# Mutations at the interface of a minibinder and a bacterial cyclase

The target was a bacterial cyclase.

Target sequence: MENAREKMVIGATPAQCYEVAAAFEDYPAWAQDIKEVLIGSRDESGRPVEVTFRAGAFGRTTSYTLRYDYTQAPKVLSWVQIAGDITSRLDGVYLFESDDLNQTQVTYELTVELAVPIPGFVKRRAEVRIVHAALRDLKDRVESVSRARSAVPK

Starting minibinder: QDFEEIIENFSIAFLILADAIERMIEEEEEGEGEEEPFTPEEREELVEIIAFKRAMQRLLRAYYENGEDVTEEFNRLRRRLRAVLSQD

A model of the two together, with the target as the first chain:
């Protein structure tokens, strides 16, 4: 498979996972690679549609703008890249599926094309690192938020 | 799309990526990453990329600092880079 893909089980509902994944302005607080997020546009419901990220990798920063699709919430959060400095394509999807243990199996898939050629083994190594870190950080954040909500007295 | 826009966009993207590659090598040599070491074949390819980085830097100095016409050299560099990588 040329696309990067990883699965991870998160101890929360699909809706809880989706809410965290779509809370882009919070990303710099918990997503290790994300330095800054700017909302460029919103839909009629106020949800961010065009979102610009400034991300760190290997001591450098890169910038890209993604357009998000909410039509299959809370099961699917997907996007396409509309601008990027080193990528020509950075399209992706989160798929949130309930499992038999009342947890969520999260699938993250990312399609990467670069603006310039590099060795394939470098691209694969970077993709594995990016996808794994994104899912690990998401899991930690979602489970932390979920525990805090369950602990609050009614 | 004119040549000035093409050379600027390509060189920015390439130099950013080449810098990232150098960081990956440095992390491996210092033993700081959790990733597997590069094979000798992979290292040879990385050395090629660093040579292309240096060639691009020289070309950009000729273009921006000295006002030289670098169109043919730039197109040759890009073709050579694609050819080297497509052999793998």
């Amino acid at each position: 498979m040329e696309n990067a893909r990883e699965k991870m089980v998160i101890g929360a509902t699909p809706a809880q996972c989706y809410e965290v994944a779509a809370a882009f302005e919070d990303y710099p607080a918990w997503a290790q690679d994300i330095k800054e997020v700017l909302i460029g546009s919103r839909d009629e419901s106020g949800r961010p549609v065009e979102v610009t990220f400034r991300a760190g990798a290997f001591g450098r920063t890169t910038s890209y703008t993604l357009r998000y699709d909410y039509t299959q919430a809370p099961k699917v959060l997907s996007w396409v890249q509309i601008a990027g400095d080193i990528t020509s394509r950075l399209d992706g999807v989160y798929l949130f599926e309930s499992d038999d243990l009342n947890q969520t199996q999260v699938t993250y898939e990312l399609t990467v094309e670069l603006a310039v050629p590099i060795p394939g083994f470098v691209k694969r190594r970077a993709e594995v690192r990016i996808v794994h870190a994104a899912l690990r950080d998401l899991k930690d954040r979602v489970e932390s938020v979920s525990r805090a909500r369950s602990a609050v007295p009614k | 799309q004119d040549f000035e826009e093409i050379i600027e966009n390509f060189s920015i993207a390439f130099l950013i990526l080449a810098d990232a590659i150098e960081r990956m090598i440095e992390e491996e040599e210092e033993g700081e990453g959790e990733e597997e070491p590069f094979t000798p074949e992979e290292r040879e390819e990385l050395v090629e990329i660093i040579a292309f980085k240096r060639a691009m830097q020289r070309l950009l100095r000729a273009y921006y600092e000295n006002g030289e016409d670098v169109t043919e050299e730039f197109n040759r560099l890009r073709r050579r880079l694609r050819a080297v990588l497509s052999q793998d």

Every structure and every effect on binding reported here came from computation rather than experiment.

## The target's P117–F121 stretch and R125

Round 1 introduced I49->K/L85->F into the starting design, the initial template. Binder I49 had rested on target P119, and L85 on target P117, I118 and P119. The variant came out far behind in the prediction and could not be placed reliably. Added charge or bulk may have disturbed this nonpolar patch.

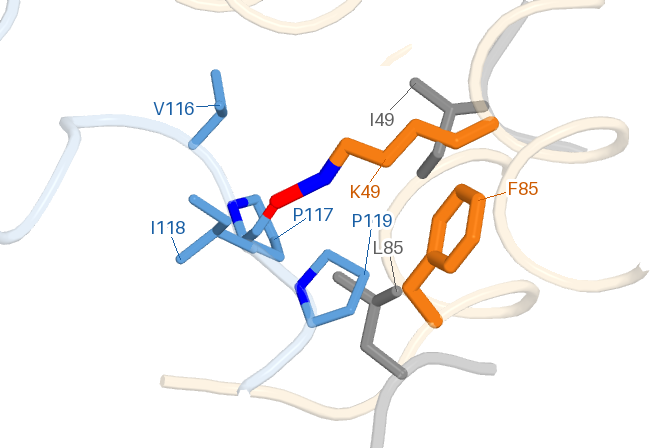
I49->K/L85->F near target V116–P119, with old side chains gray, new ones orange and target residues blue. The close-ups each come from a single predicted structure, whose polar contacts are dashed; some don't hold up in repeat predictions, and the text doesn't count them.

Round 2 tested E35->M at a binder loop glutamate that lay against target R125 in a salt bridge. The predicted effect was neutral, and the template stayed. Methionine only grazed target R125 and R129, but binder P37 and E42 gained polar contacts with R125, perhaps compensating.

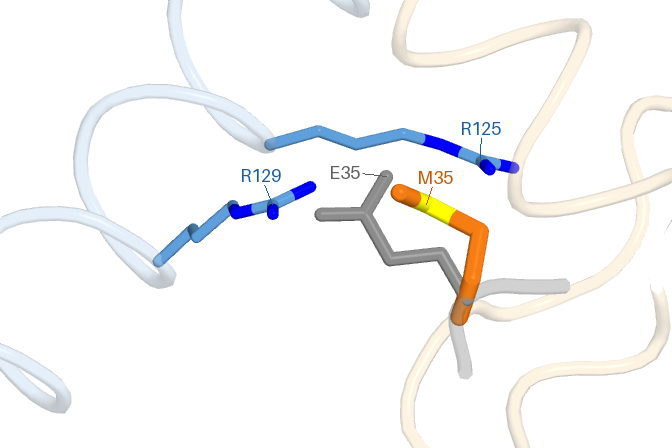
E35->M beside target R125 and R129.

Round 3 combined F10->I/F38->Q. Binder F10 had covered target V116 and P117, and F38 target F121 and R125. The pair was expected to reduce affinity greatly, and no dependable pose emerged. Lost aromatic packing at either site could have been responsible.

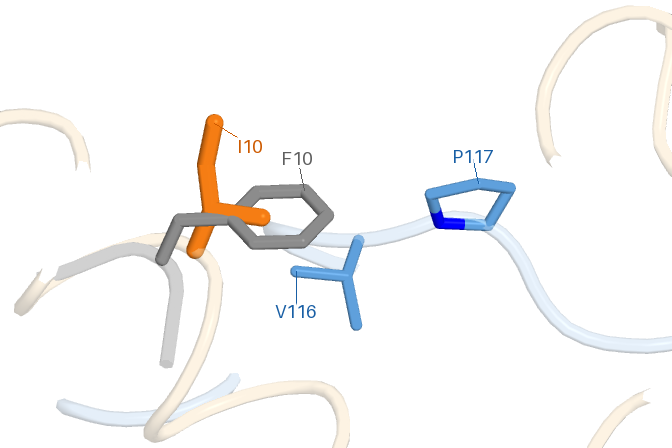
F10->I by target V116 and P117, with the variant overlaid on the earlier design's pose.

In round 4, E45->W replaced a helix 2 glutamate lying against target P119 and F121. The variant came out ahead in the prediction and became the template. Tryptophan touched the same residues, and a ring plausibly suited proline and phenylalanine better than a carboxylate did.

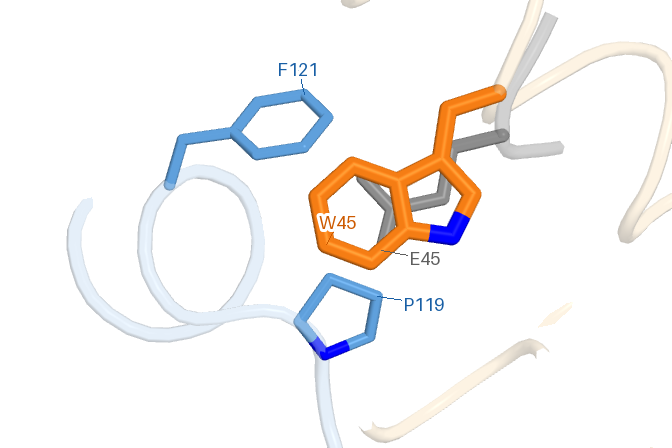
E45->W against target P119 and F121.

Round 5 tried E35->Q, where the binder glutamate now formed salt bridges with target R125 and R129. The predicted effect was negative. Glutamine scarcely reached R125, and binder R23 sat near the like-charged R129. Since uncharged methionine had been tolerated, losing the charge was probably only part of the cause.

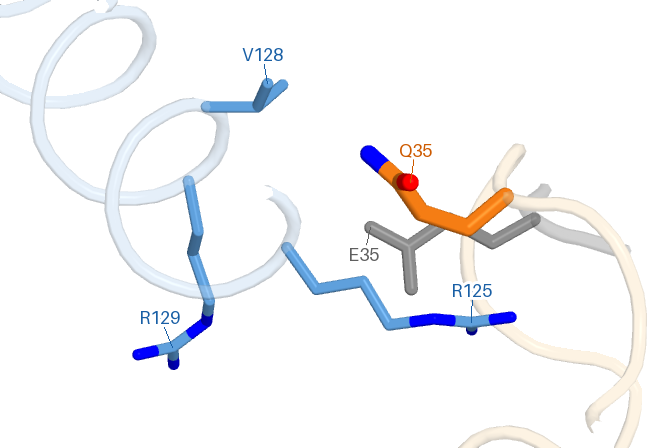
E35->Q near target R125, V128 and R129.

## Binder helix 1 and neighboring contacts

Round 6 paired N9->R/M24->F. Binder N9 had hydrogen-bonded to the backbone of target D85, while M24 lay across target V122, R125, A126 and R129. A large reduction in affinity was expected. R9 bonded to the target's G84 backbone instead, and F24 lost V122, but neither mutation could be blamed individually.

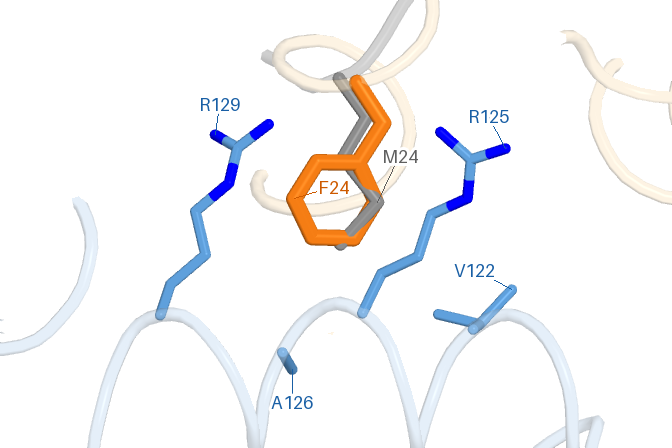
M24->F among target V122, R125, A126 and R129.

Round 7 made I16->L, at a binder residue resting on target R60 and I86. This variant fell far behind in the prediction. Leucine kept both partners, yet binder A13, A20 and I21 lost contact with target V116, F58 and V122, respectively. The different branching may have shifted how the helix sat.

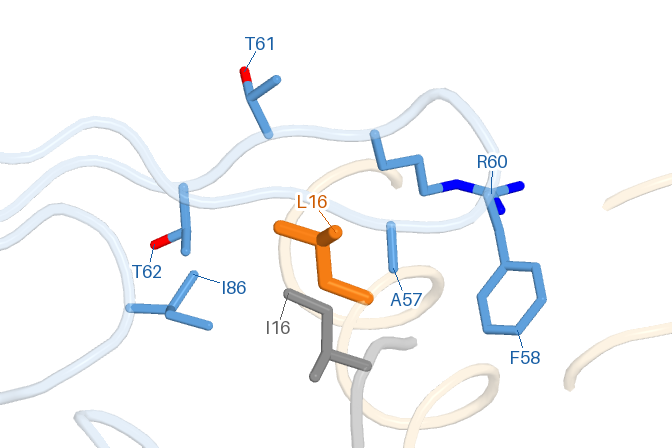
I16->L with target A57, F58, R60, T61, T62 and I86.

In round 8, M24->L/E27->D altered the binder methionine spanning target V122, R125, A126 and R129, and the glutamate paired with R129. The predicted effect was strongly negative. D27 preserved the salt bridge, but L24 lost V122 and A126. Shorter reach at one or both positions was a plausible cause.

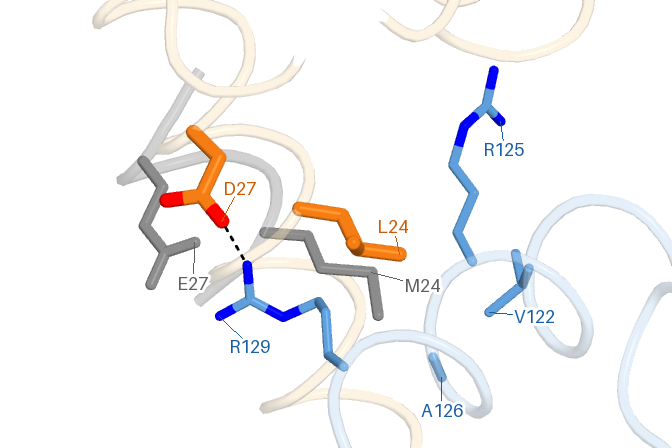
M24->L/E27->D facing target V122, R125, A126 and R129.

Round 9 applied W45->H to the binder tryptophan on target P119 and F121. The mutation was expected to enhance affinity and was carried into the template. Histidine had the same partners, so the contacts left the gain unexplained, though a compact ring may have fitted more easily.

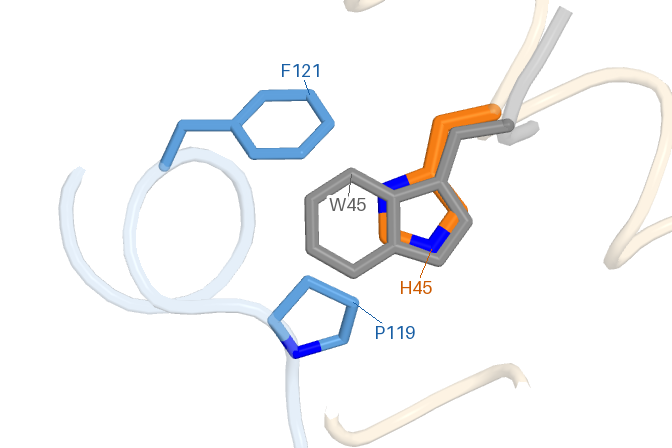
W45->H against target P119 and F121.

Round 10 tested F14->R, where the binder phenylalanine only brushed target V116. The variant came out far behind in the prediction, with its position on the target uncertain. Arginine may have been ill suited to these nonpolar surroundings, or may have disturbed the binder's own packing.

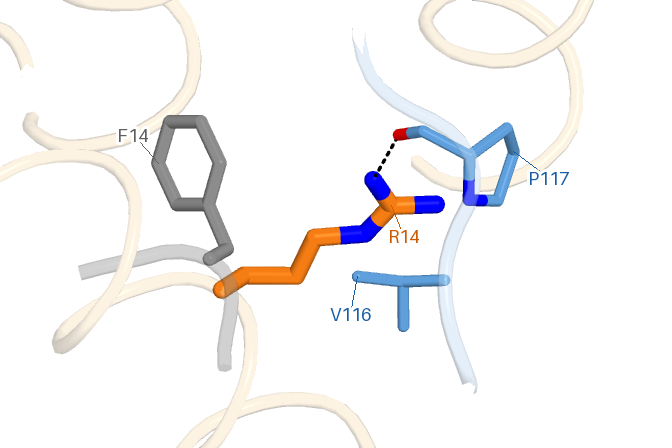
F14->R near target V116 and P117.

Round 11 introduced A20->M at a binder alanine touching target F58. Affinity was expected to stay about the same, so alanine remained. Methionine kept F58 and also reached target A126, suggesting room for a longer side chain but little reward for it.

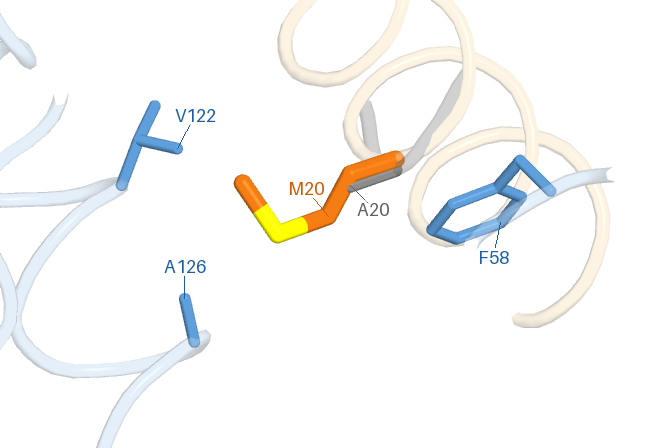
A20->M among target F58, V122 and A126.

In round 12, L17->S replaced a binder leucine in light contact with target L114, V116–P119 and V122. The predicted effect was strongly negative, and no trustworthy complex was obtained. Leucine probably filled a hydrophobic space that small, polar serine could not.

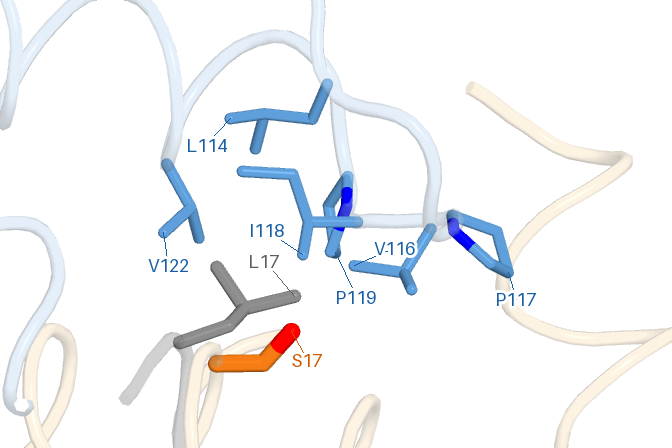
L17->S with target L114, V116–P119 and V122.

Round 13 made I25->L at a binder position without lasting target contact. The variant came out level in the prediction and was not kept. Leucine likewise found no steady partner, consistent with a position outside the interface.

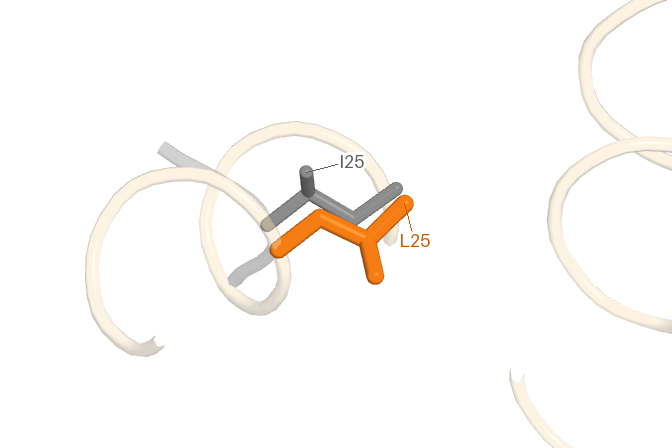
I25->L, with no target residue near enough to be drawn.

Round 14 tested M24->F alone, again replacing the binder methionine on target V122, R125, A126 and R129. The predicted effect was neutral, and methionine stayed. Phenylalanine retained all but V122, while binder E35 lost its salt bridge to R125. The ring was thus tolerated in this template, so it did not obviously account for round 6.

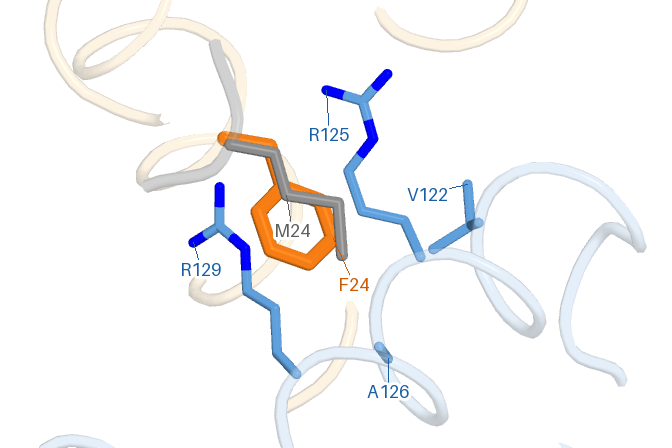
M24->F beside target V122, R125, A126 and R129.

## The target's G84–T87 segment, R60 and the R125–H132 helix

Round 15 combined N9->R/E35->F. Binder N9 had touched target D85 and bonded to its backbone, and E35 had paired with target R125 and R129. The variant came out ahead in the prediction and became the template. R9 hydrogen-bonded to the backbone of target G84, D85 and T87 and lay against D85 and A115. F35 settled on target V128, R129 and H132, while binder E34 bonded to H132, and E36 and P37 gained polar contacts with R125. Either mutation, or the accompanying changes in the loop, could have supplied the gain.

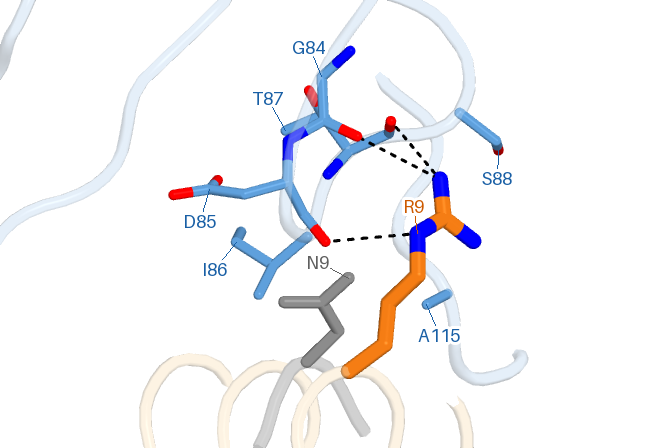
N9->R beside target G84–S88 and A115.

Round 16 introduced L15->E/S86->F. Binder L15 had leaned on target R60, and S86 in helix 3 had just reached target P117. The pair was expected to reduce affinity sharply. Although E15 formed a salt bridge with R60 and F86 met P117, binder A20, M24 and E36 lost interactions with target F58, A126 and R125, respectively. The local gains may have come at the cost of the overall fit.

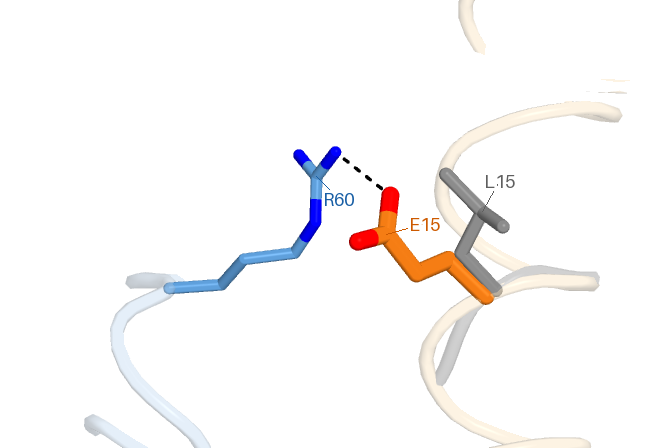
L15->E next to target R60.

In round 17, F35->Q removed the binder ring from target V128, R129 and H132. The predicted effect was negative. Glutamine turned to target R125 and bonded to its backbone, while binder E34 lost its bond to H132 and E36 its salt bridge to R125. With R9 unchanged, this suggested that phenylalanine contributed in its own right, at least relative to glutamine.

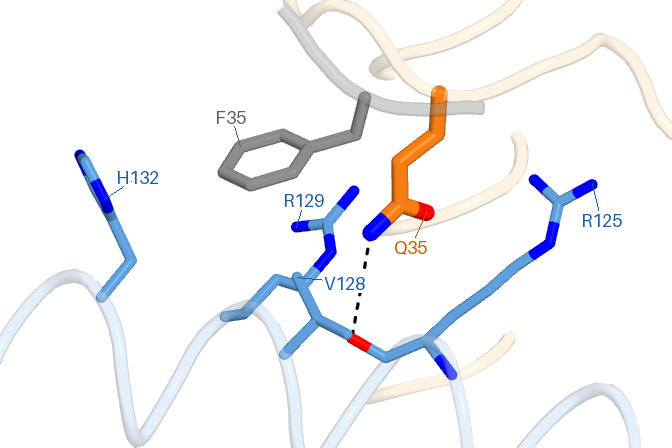
F35->Q near target R125, V128, R129 and H132.

Round 18 made R9->G/E36->R. Binder R9 had engaged target G84, D85, T87 and A115, and E36 had held target R125 through a salt bridge and a backbone hydrogen bond. The variant came out behind in the prediction. G9 made only faint contacts, and R36 kept the backbone bond but set a positive charge beside R125. Lost hydrogen bonds, repulsion or both were likely causes.

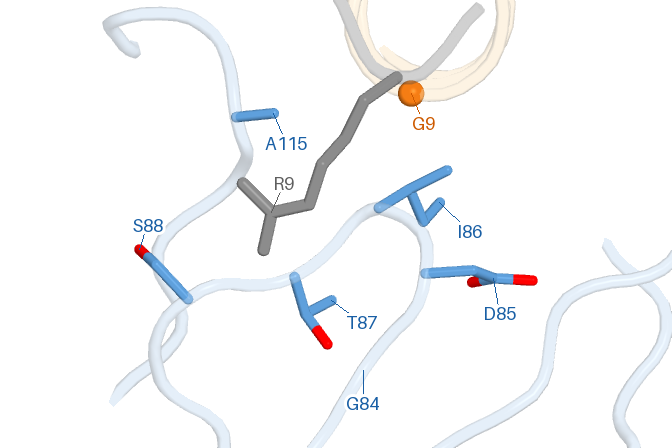
R9->G beside target G84–S88 and A115.

## The interface as a whole

The best design was the template from round 15, which differed from the start by N9->R/E35->F/E45->H. It came out far ahead of the starting design in the prediction, with a confidently modelled interface.

Final minibinder: QDFEEIIERFSIAFLILADAIERMIEEEEEGEGEFEPFTPEEREHLVEIIAFKRAMQRLLRAYYENGEDVTEEFNRLRRRLRAVLSQD

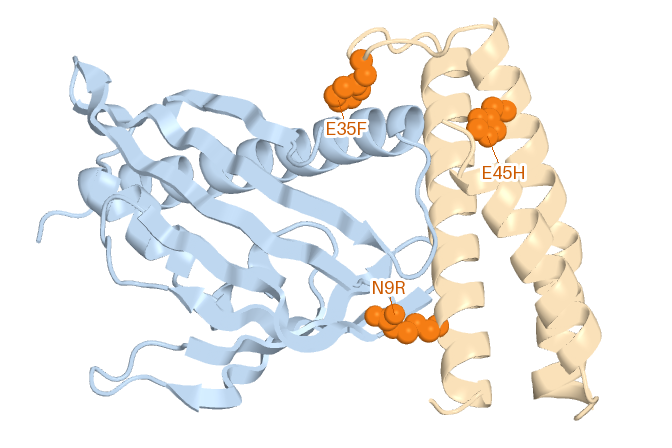
The whole final complex, with the target pale blue, the binder pale orange and side chains differing from the start as orange spheres.

The predictions favored hydrophobic cover for the target's V116–V122 stretch. Binder F14 and L17 mattered despite their light contacts, whereas support for F10, F38, I49 and L85 came only from paired mutations. Against target F121, a ring at binder position 45 was preferred to glutamate, and histidine to tryptophan. Beside target R60 and I86, binder position 16 strongly favored isoleucine over leucine.

Along the target's arginine-bearing helix, the preferred arrangement placed binder F35 on V128, R129 and H132, with methionine or phenylalanine at position 24. Acidic binder residues complemented the target's arginines: E27 at R129, E36 and E42 at R125, and D19 at R60. Binder R9 supplied hydrogen bonds to the target backbone around D85, although its benefit was never isolated.

The predictions argued against arginine at binder position 14, serine at 17 and glutamine at 35. Paired mutations also cautioned against shortening positions 24 and 27 together or placing a positive charge near target R125. Added contacts, as at binder positions 15, 20 and 86, did not guarantee a predicted gain.